Student: The target is an M20/M25/M40 family metallo-hydrolase from Eubacteriales.

Target sequence: MWEECRALQEYIVGLRRDLHQIPEVGKDLPETSAYVAAELDKIGIPYVRSEKDSGILAVIQGGKPGKTICLRVDMDALAITEATGLPFASRHVGCMHACGHDTHTAMLLGAGKVLWAHKDELDGTVRLMFQTAEEQSRGAEIMIENLN

Starting minibinder: QSEREQFREIAILWVYLTVLTTLYDDSGEKISEEEALELAEDAVDDDIDPDDDDDDDTLIIELTLGGLKFRFYIYYQ

Computed backbone of the complex, before any changes:
Amino acid sequence: MWEECRALQEYIVGLRRDLHQIPEVGKDLPETSAYVAAELDKIGIPYVRSEKDSGILAVIQGGKPGKTICLRVDMDALAITEATGLPFASRHVGCMHACGHDTHTAMLLGAGKVLWAHKDELDGTVRLMFQTAEEQSRGAEIMIENLN
Amino acid sequence: QSEREQFREIAILWVYLTVLTTLYDDSGEKISEEEALELAEDAVDDDIDPDDDDDDDTLIIELTLGGLKFRFYIYYQ
Repeated sequence: MWEECRALQEYIVGLRRDLHQIPEVGKDLPETSAYVAAELDKIGIPYVRSEKDSGILAVIQGGKPGKTICLRVDMDALAITEATGLPFASRHVGCMHACGHDTHTAMLLGAGKVLWAHKDELDGTVRLMFQTAEEQSRGAEIMIENLN
Repeated sequence: QSEREQFREIAILWVYLTVLTTLYDDSGEKISEEEALELAEDAVDDDIDPDDDDDDDTLIIELTLGGLKFRFYIYYQ
């Protein structure tokens, strides 16, 4: 499990840089959630989309019985104009990932990829929660309740 | 016992990936795997209370890496 992490650096950096270009604000993150869903599809991790917002709940069922662990990130950005000049700078005028949620989301996808590769060795379930910040308390509450 | 050890290991994995990749992406600095793992283990172990029961197993871990603050929200049920 640990040996794979260094090998994933370029993969995760690529995800982060893609997400950095498509910052979105609020509850409706159509490009961001589509990107995350497409990556979960490529890995093969089953997921459901929230009915109320752009949140995504991915589920890694382990090979053995056990409890559930939930790893949560927020996917949303801020209404700030990016003036960095980076090659992967925001393509969305007036929006920027200034709080690093692009990085958090990419790292969770990376962790999910490692955990998925070793799911037969897992006890219980690992859930990956990709949420919006404005619905952070409410959305996390709803998804946690659905885990029960 | 093994379930709480697995919880710890998964939390450390996520923090470890973040440390390795953030320092590489932001500065080109290659932290050693041993240093990154030590940081991740320390961050997770500082927030796990061995005296708590399962009903309070929420971890909120904060790290500052290269001027960025990371929060890890982890729930165990």

Tutor: Every structure and outcome here is a computed prediction, not a laboratory measurement.

Student: I'm tempted to drop the binder mutant L20F/D25S/I31V. Would I miss a better binder?

Tutor: No, predicted binding declines. Serine 25 keeps touching target V13 but loses aspartate's salt bridges to R16 and R17. Phenylalanine 20 gives up leucine's contacts with target C5 and R6, and position 31 loses its backbone hydrogen bond to R6. Any of these could contribute.

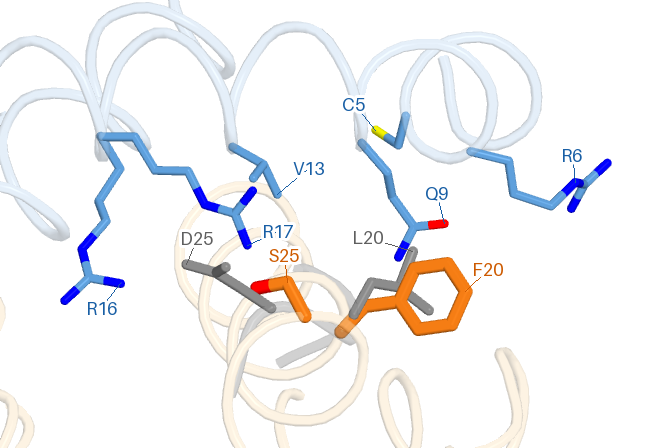
L20F and D25S near target C5, R6, R16 and R17, with old side chains gray, new ones orange and target residues blue. Throughout, dashed lines are the polar contacts of just the one model drawn; some don't hold up in repeat predictions, and the text doesn't count them.

Student: Does W14I/Y73D weaken or strengthen the grip?

Tutor: It weakens the modelled grip. W14, on the binder's first helix, spans target L71, V73, M107, L108 and A111; isoleucine reaches only L71 and M107. Aspartate 73 gains a salt bridge to target R72, but that apparently cannot offset the lost bulk of both aromatic rings.

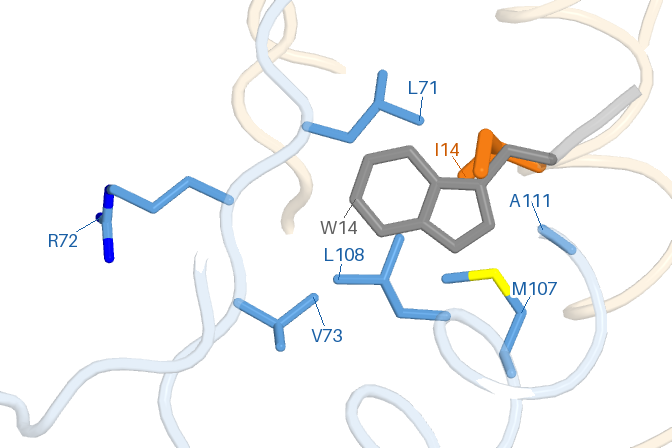
W14I amid target L71, V73, M107, L108 and A111.

Student: Any binding benefit from D57E/L65I?

Tutor: Yes, a predicted benefit, so this becomes the running best. Both positions lie in the binder's first strand, with no lasting target contact before or after. Elsewhere, binder L17 gains target I12 and G110, while binder Y75 loses R72. Isoleucine generally suits strands, but any effect through the fold is conjecture.

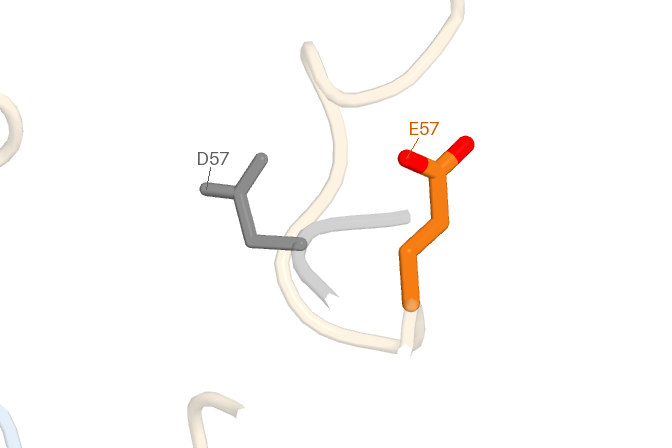
D57E, with no target residue close enough to draw.

Student: Would adding F7Y/D56P make the binder better?

Tutor: Probably not; it looks worse than the running best. Tyrosine 7 meets target I69 as phenylalanine does, but brings a hydroxyl toward a greasy partner. Proline 56 makes no target contact, though neighbouring binder D55 loses its salt bridge to target K67, so a stiffened loop may matter.

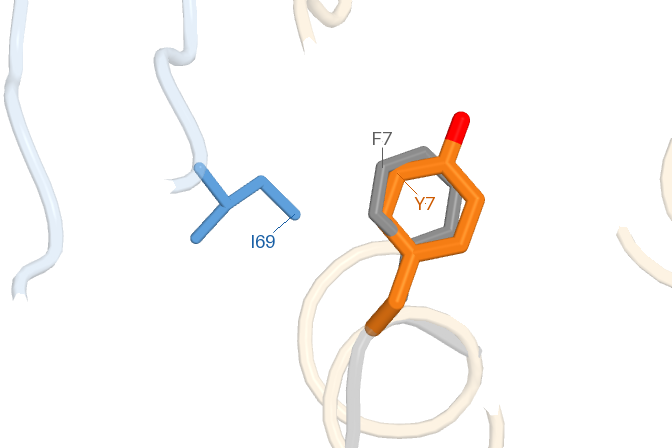
F7Y beside target I69.

Student: Would skipping F7Y/T21V/G67F mean missing an improvement?

Tutor: No, predicted binding falls sharply. Position 7 still meets target I69, and valine 21 keeps threonine's contacts with Q9, I12 and M107. Binder position 67 stays off the target, so these contacts don't explain the size of the drop. Replacing a flexible loop glycine with phenylalanine might strain the fold.

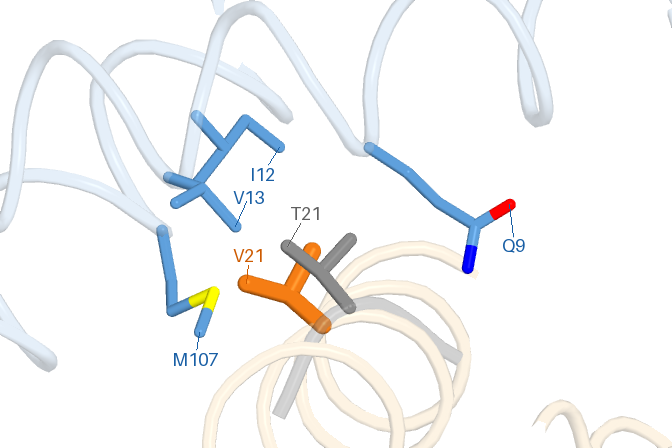
T21V among target Q9, I12, V13 and M107.

Student: Is the hold weaker or stronger with F7W/D25N?

Tutor: Weaker, by prediction. Tryptophan 7 finds nothing beyond target I69. Asparagine 25 is about aspartate's size but uncharged, and the salt bridges to target R16 and R17 vanish. That suggests charge matters here, although the larger ring could also cost something.

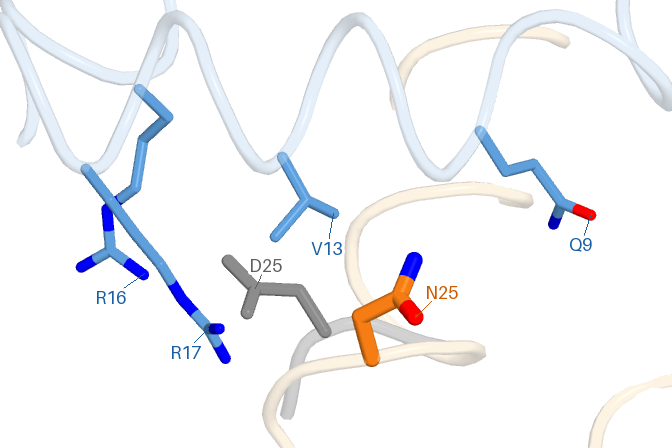
D25N near target V13, R16 and R17.

Student: Anything to gain from E3L/Y73L?

Tutor: Nothing; it's a predicted liability. Leucine 3 still touches target K67 but cannot complement its charge. Leucine 73, in the binder's second strand, retains both backbone pairing and side-chain contact with target R72. A flat tyrosine may suit arginine better, though these contacts don't settle it.

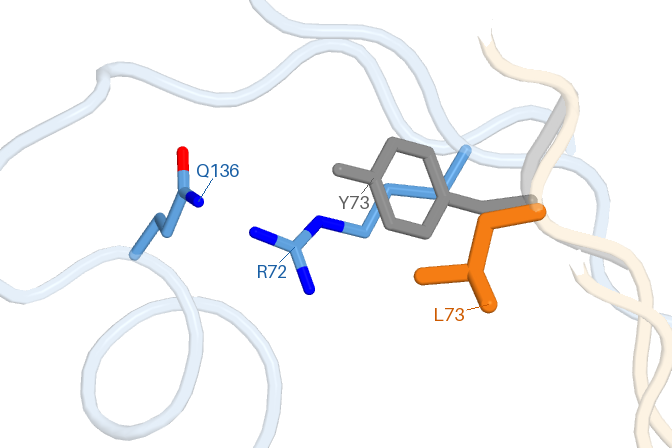
Y73L with target R72 and Q136.

Student: Would E3P/Y16H/Y73N improve the binder?

Tutor: Probably not; it looks worse. Proline 3 leaves target K67. Histidine 16 only grazes target W2, where tyrosine lies against both W2 and C5. Asparagine 73 keeps just the backbone pairing with target R72. Each gives up side-chain contact, so the cost may be shared.

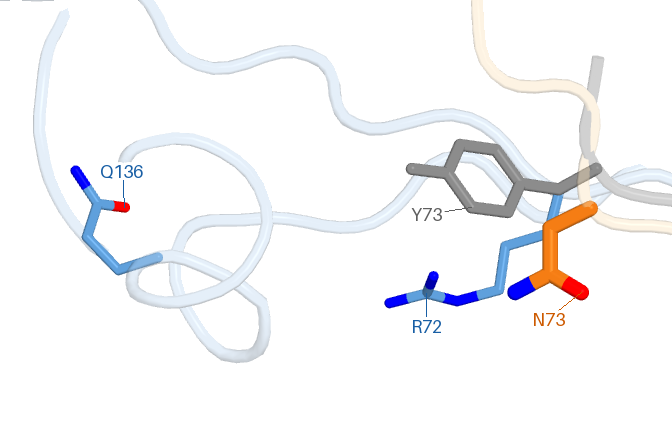
Y73N with target R72 and Q136.

Student: Can I leave out E33L/Y76D without losing a better binder?

Tutor: Yes, binding is expected to decline. Leucine 33, on the second helix, actually gains contact with target E3 and R6. But Y76 rests against target K67 and I69, whereas aspartate merely brushes T68 and I69. Losing that ring is the likelier cost.

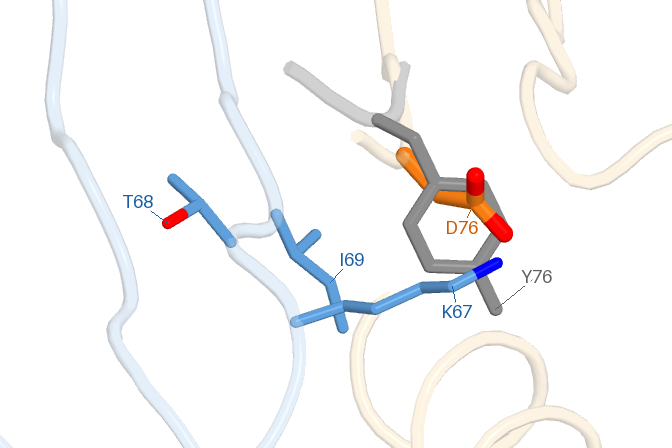
Y76D near target K67, T68 and I69.

Student: Does I12L/D25P/K30A loosen or tighten binding?

Tutor: It loosens it in the model. Leucine 12 preserves contact with target W2, and alanine 30 loses only lysine's faint touch on R6. Proline 25 abandons target V13, R16 and R17 and may distort the end of the helix, making it the main suspect.

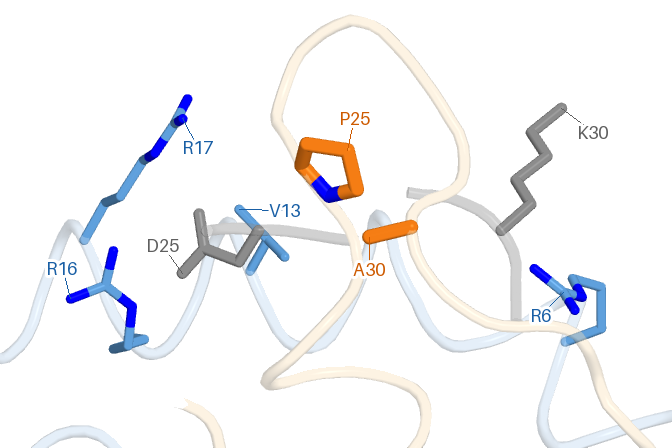
D25P and K30A with target R6, V13, R16 and R17.

Student: Any benefit from T21I/D25Y/I31M?

Tutor: None; predicted binding suffers. Isoleucine 21 keeps threonine's partners, and methionine 31 loses the backbone hydrogen bond to target R6. Tyrosine 25 reaches target F88 and hydrogen-bonds to R16 and R17, but the salt bridges are gone. A broader contact need not make up for charge pairing.

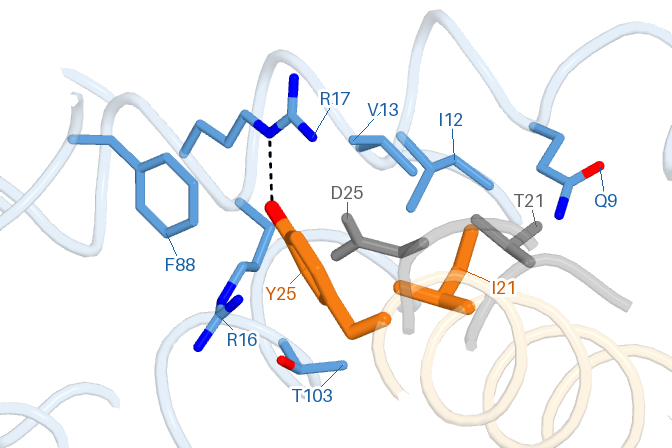
T21I and D25Y with target Q9, I12, R16, R17 and F88.

Student: Would T21S/L68I be an improvement?

Tutor: Probably not; it looks worse. Without threonine's methyl group, serine 21 keeps target M107 but loses Q9 and I12. In the second strand, isoleucine 68 trades leucine's contact with target T103 for glancing ones with C99 and G100. Both seem to fill their spaces less well.

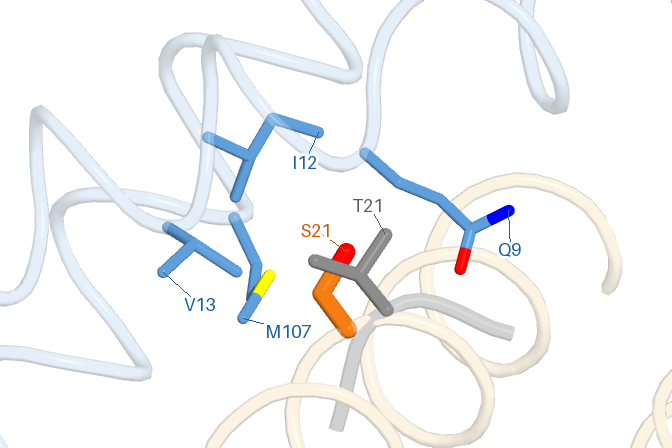
T21S near target Q9, I12 and M107.

Student: I'm inclined to drop D47V/I48F. Would I be missing anything?

Tutor: Yes, keep it; it is predicted to bind better and becomes the running best. Neither position, at the end of the second helix and in the following loop, holds the target before or after. Binder I10 gains target I69 and binder Y75 regains its hydrogen bond to R72, while other polar contacts disappear. The cause is unclear, and may lie within the binder's fold.

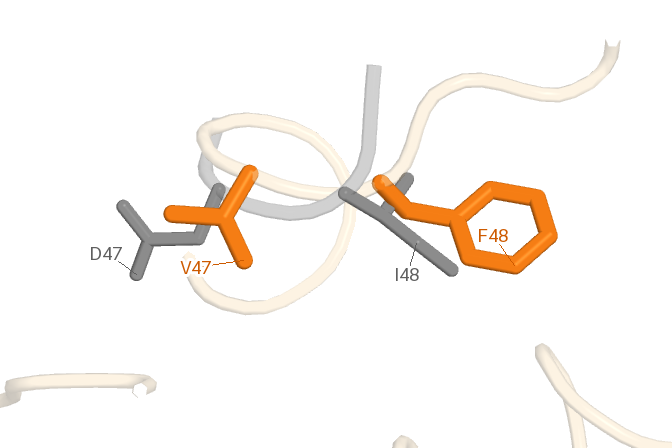
D47V and I48F, with no target residue near enough to show.

Student: Does S2K/Q6R/E33W strengthen or weaken that grip?

Tutor: It weakens the computed grip. Q6 nestles against target L122 and hydrogen-bonds to the backbone of D123. Arginine swaps this for a salt bridge to D123 but approaches target K64, which may repel it. Lysine 2 scarcely reaches D123, and tryptophan 33 touches target R6 without glutamate's salt bridge.

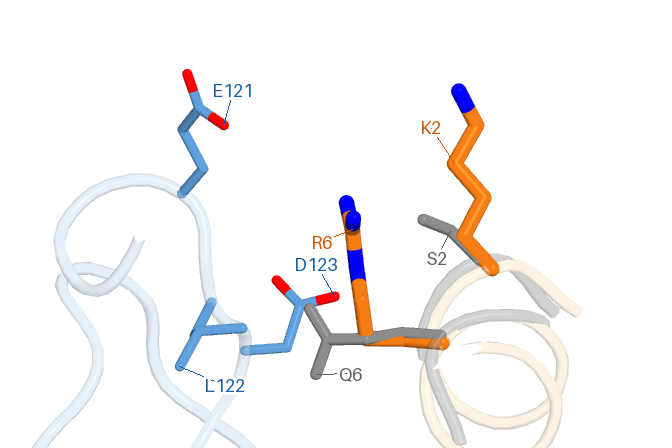
Q6R and S2K near target E121, L122 and D123.

Student: Any advantage in L20V/E33D/Y76N?

Tutor: No, a predicted disadvantage. Valine 20 shifts from target C5 to R6, and aspartate 33 preserves the R6 salt bridge. Asparagine 76, like aspartate earlier, loses tyrosine's hold on target K67 and I69, again suggesting that a small polar residue is insufficient there.

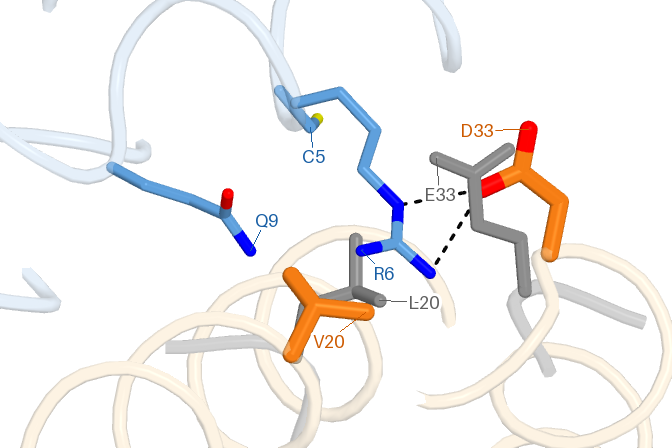
L20V and E33D near target C5, R6 and Q9.

Student: Would D25E/E33I/E62D make a better binder?

Tutor: Probably, yes, and it is now the running best. Glutamate 25 keeps the salt bridges to target R16 and R17, and its longer chain also lies along R16. Isoleucine 33 exchanges the R6 salt bridge for contact with target E3, while position 62 stays off the interface. Keeping the charge with extra reach plausibly helps, but no substitution is isolated.

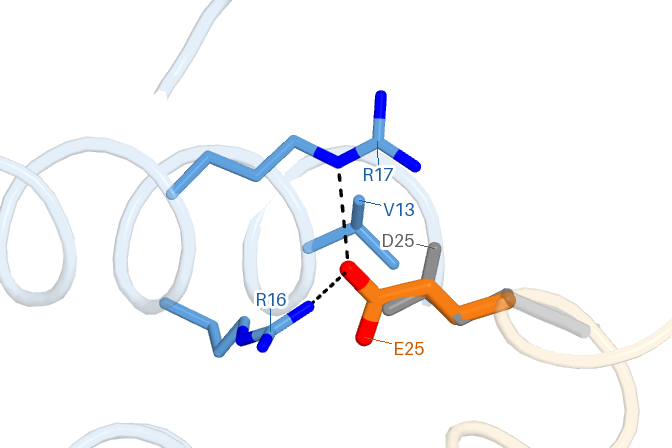
D25E with target V13, R16 and R17.

Student: If I discard T21F/L37D, do I lose a better binder?

Tutor: No, modelled binding declines. Phenylalanine 21 adds target Q9 to I12 and M107, though it may crowd the site. Aspartate 37, on the second helix, loses leucine's contact with target W2, and binder Y16 loses its hydrogen bond to that residue's backbone. A charge probably suits this hydrophobic patch poorly.

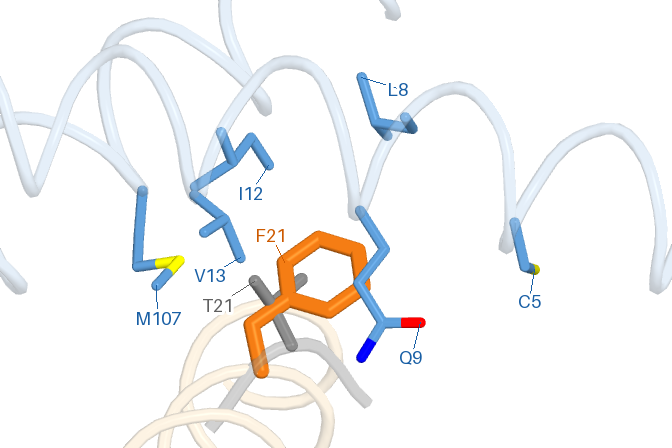
T21F among target C5, Q9, I12 and M107.

Student: Is the grip stronger or weaker with Y24R/D54N?

Tutor: Weaker, according to the prediction. Y24 covers target Q9, E10 and V13 and hydrogen-bonds to E10. Arginine makes a salt bridge to E10 but loses V13, and may dislike the nearby target arginines. Asparagine 54 loses only a marginal contact with target K67.

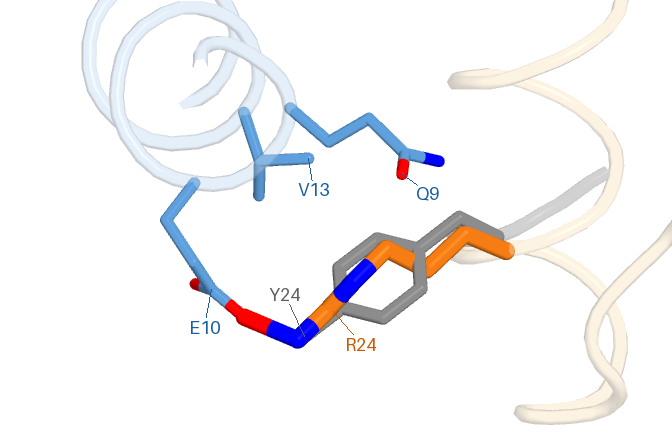
Y24R near target Q9, E10 and V13.

Student: Any binding benefit from T21V/K30N?

Tutor: No predicted benefit or harm, so the running best stays. Valine 21, close to threonine in shape, keeps target I12 and M107 and adds Q9. Asparagine 30 hydrogen-bonds to target R6 and Q9, while binder L20 loses its backbone bond to Q9. Valine seems tolerable, which hints that G67F drove much of the earlier sharp drop.

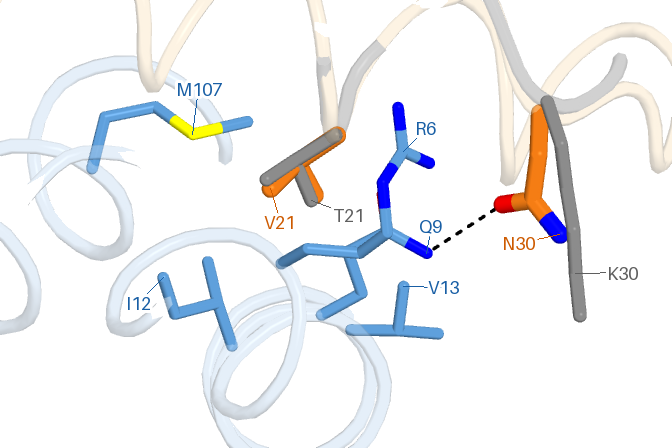
T21V and K30N with target R6, Q9, I12 and M107.

Student: Which design comes out best overall?

Tutor: The one combining D57E/L65I, D47V/I48F and D25E/E33I/E62D. It is predicted to bind far better than the start, with a confidently modelled interface.

Final sequence: QSEREQFREIAILWVYLTVLTTLYEDSGEKISIEEALELAEDAVDDVFDPDDDDDDETLIIDLTIGGLKFRFYIYYQ

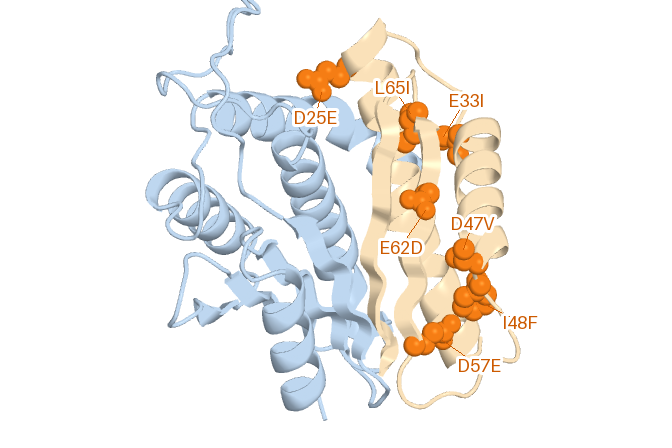
The final complex, with the target pale blue, the binder pale orange and side chains that differ from the start as orange spheres.

Student: What does this target want from a binder?

Tutor: The predictions favor a hydrophobic helix face beside a paired strand. On the helix, that means a large aromatic at 14 for the patch around target L71 and M107, supported by I10, L13 and L17, with F7 against target I69. Binder I12, Y16 and L37 surround target W2. Position 21 appears to suit a small branched side chain, threonine or valine.

At the edges, they favor E3 near target K67, Q6 at D123, Y24 over E10 and V13, and an acid at 25 for R16 and R17. The binder's second strand pairs its backbone with target T68, C70 and R72, with tyrosines at 73, 75 and 76.

They argue against removing the charge at 25, shrinking those aromatics, placing a charge at 37, or trading a close fit for a new salt bridge. Since substitutions come in groups, each preference is an inference. Positions off the interface also deserve attention, as some predicted gains arise there.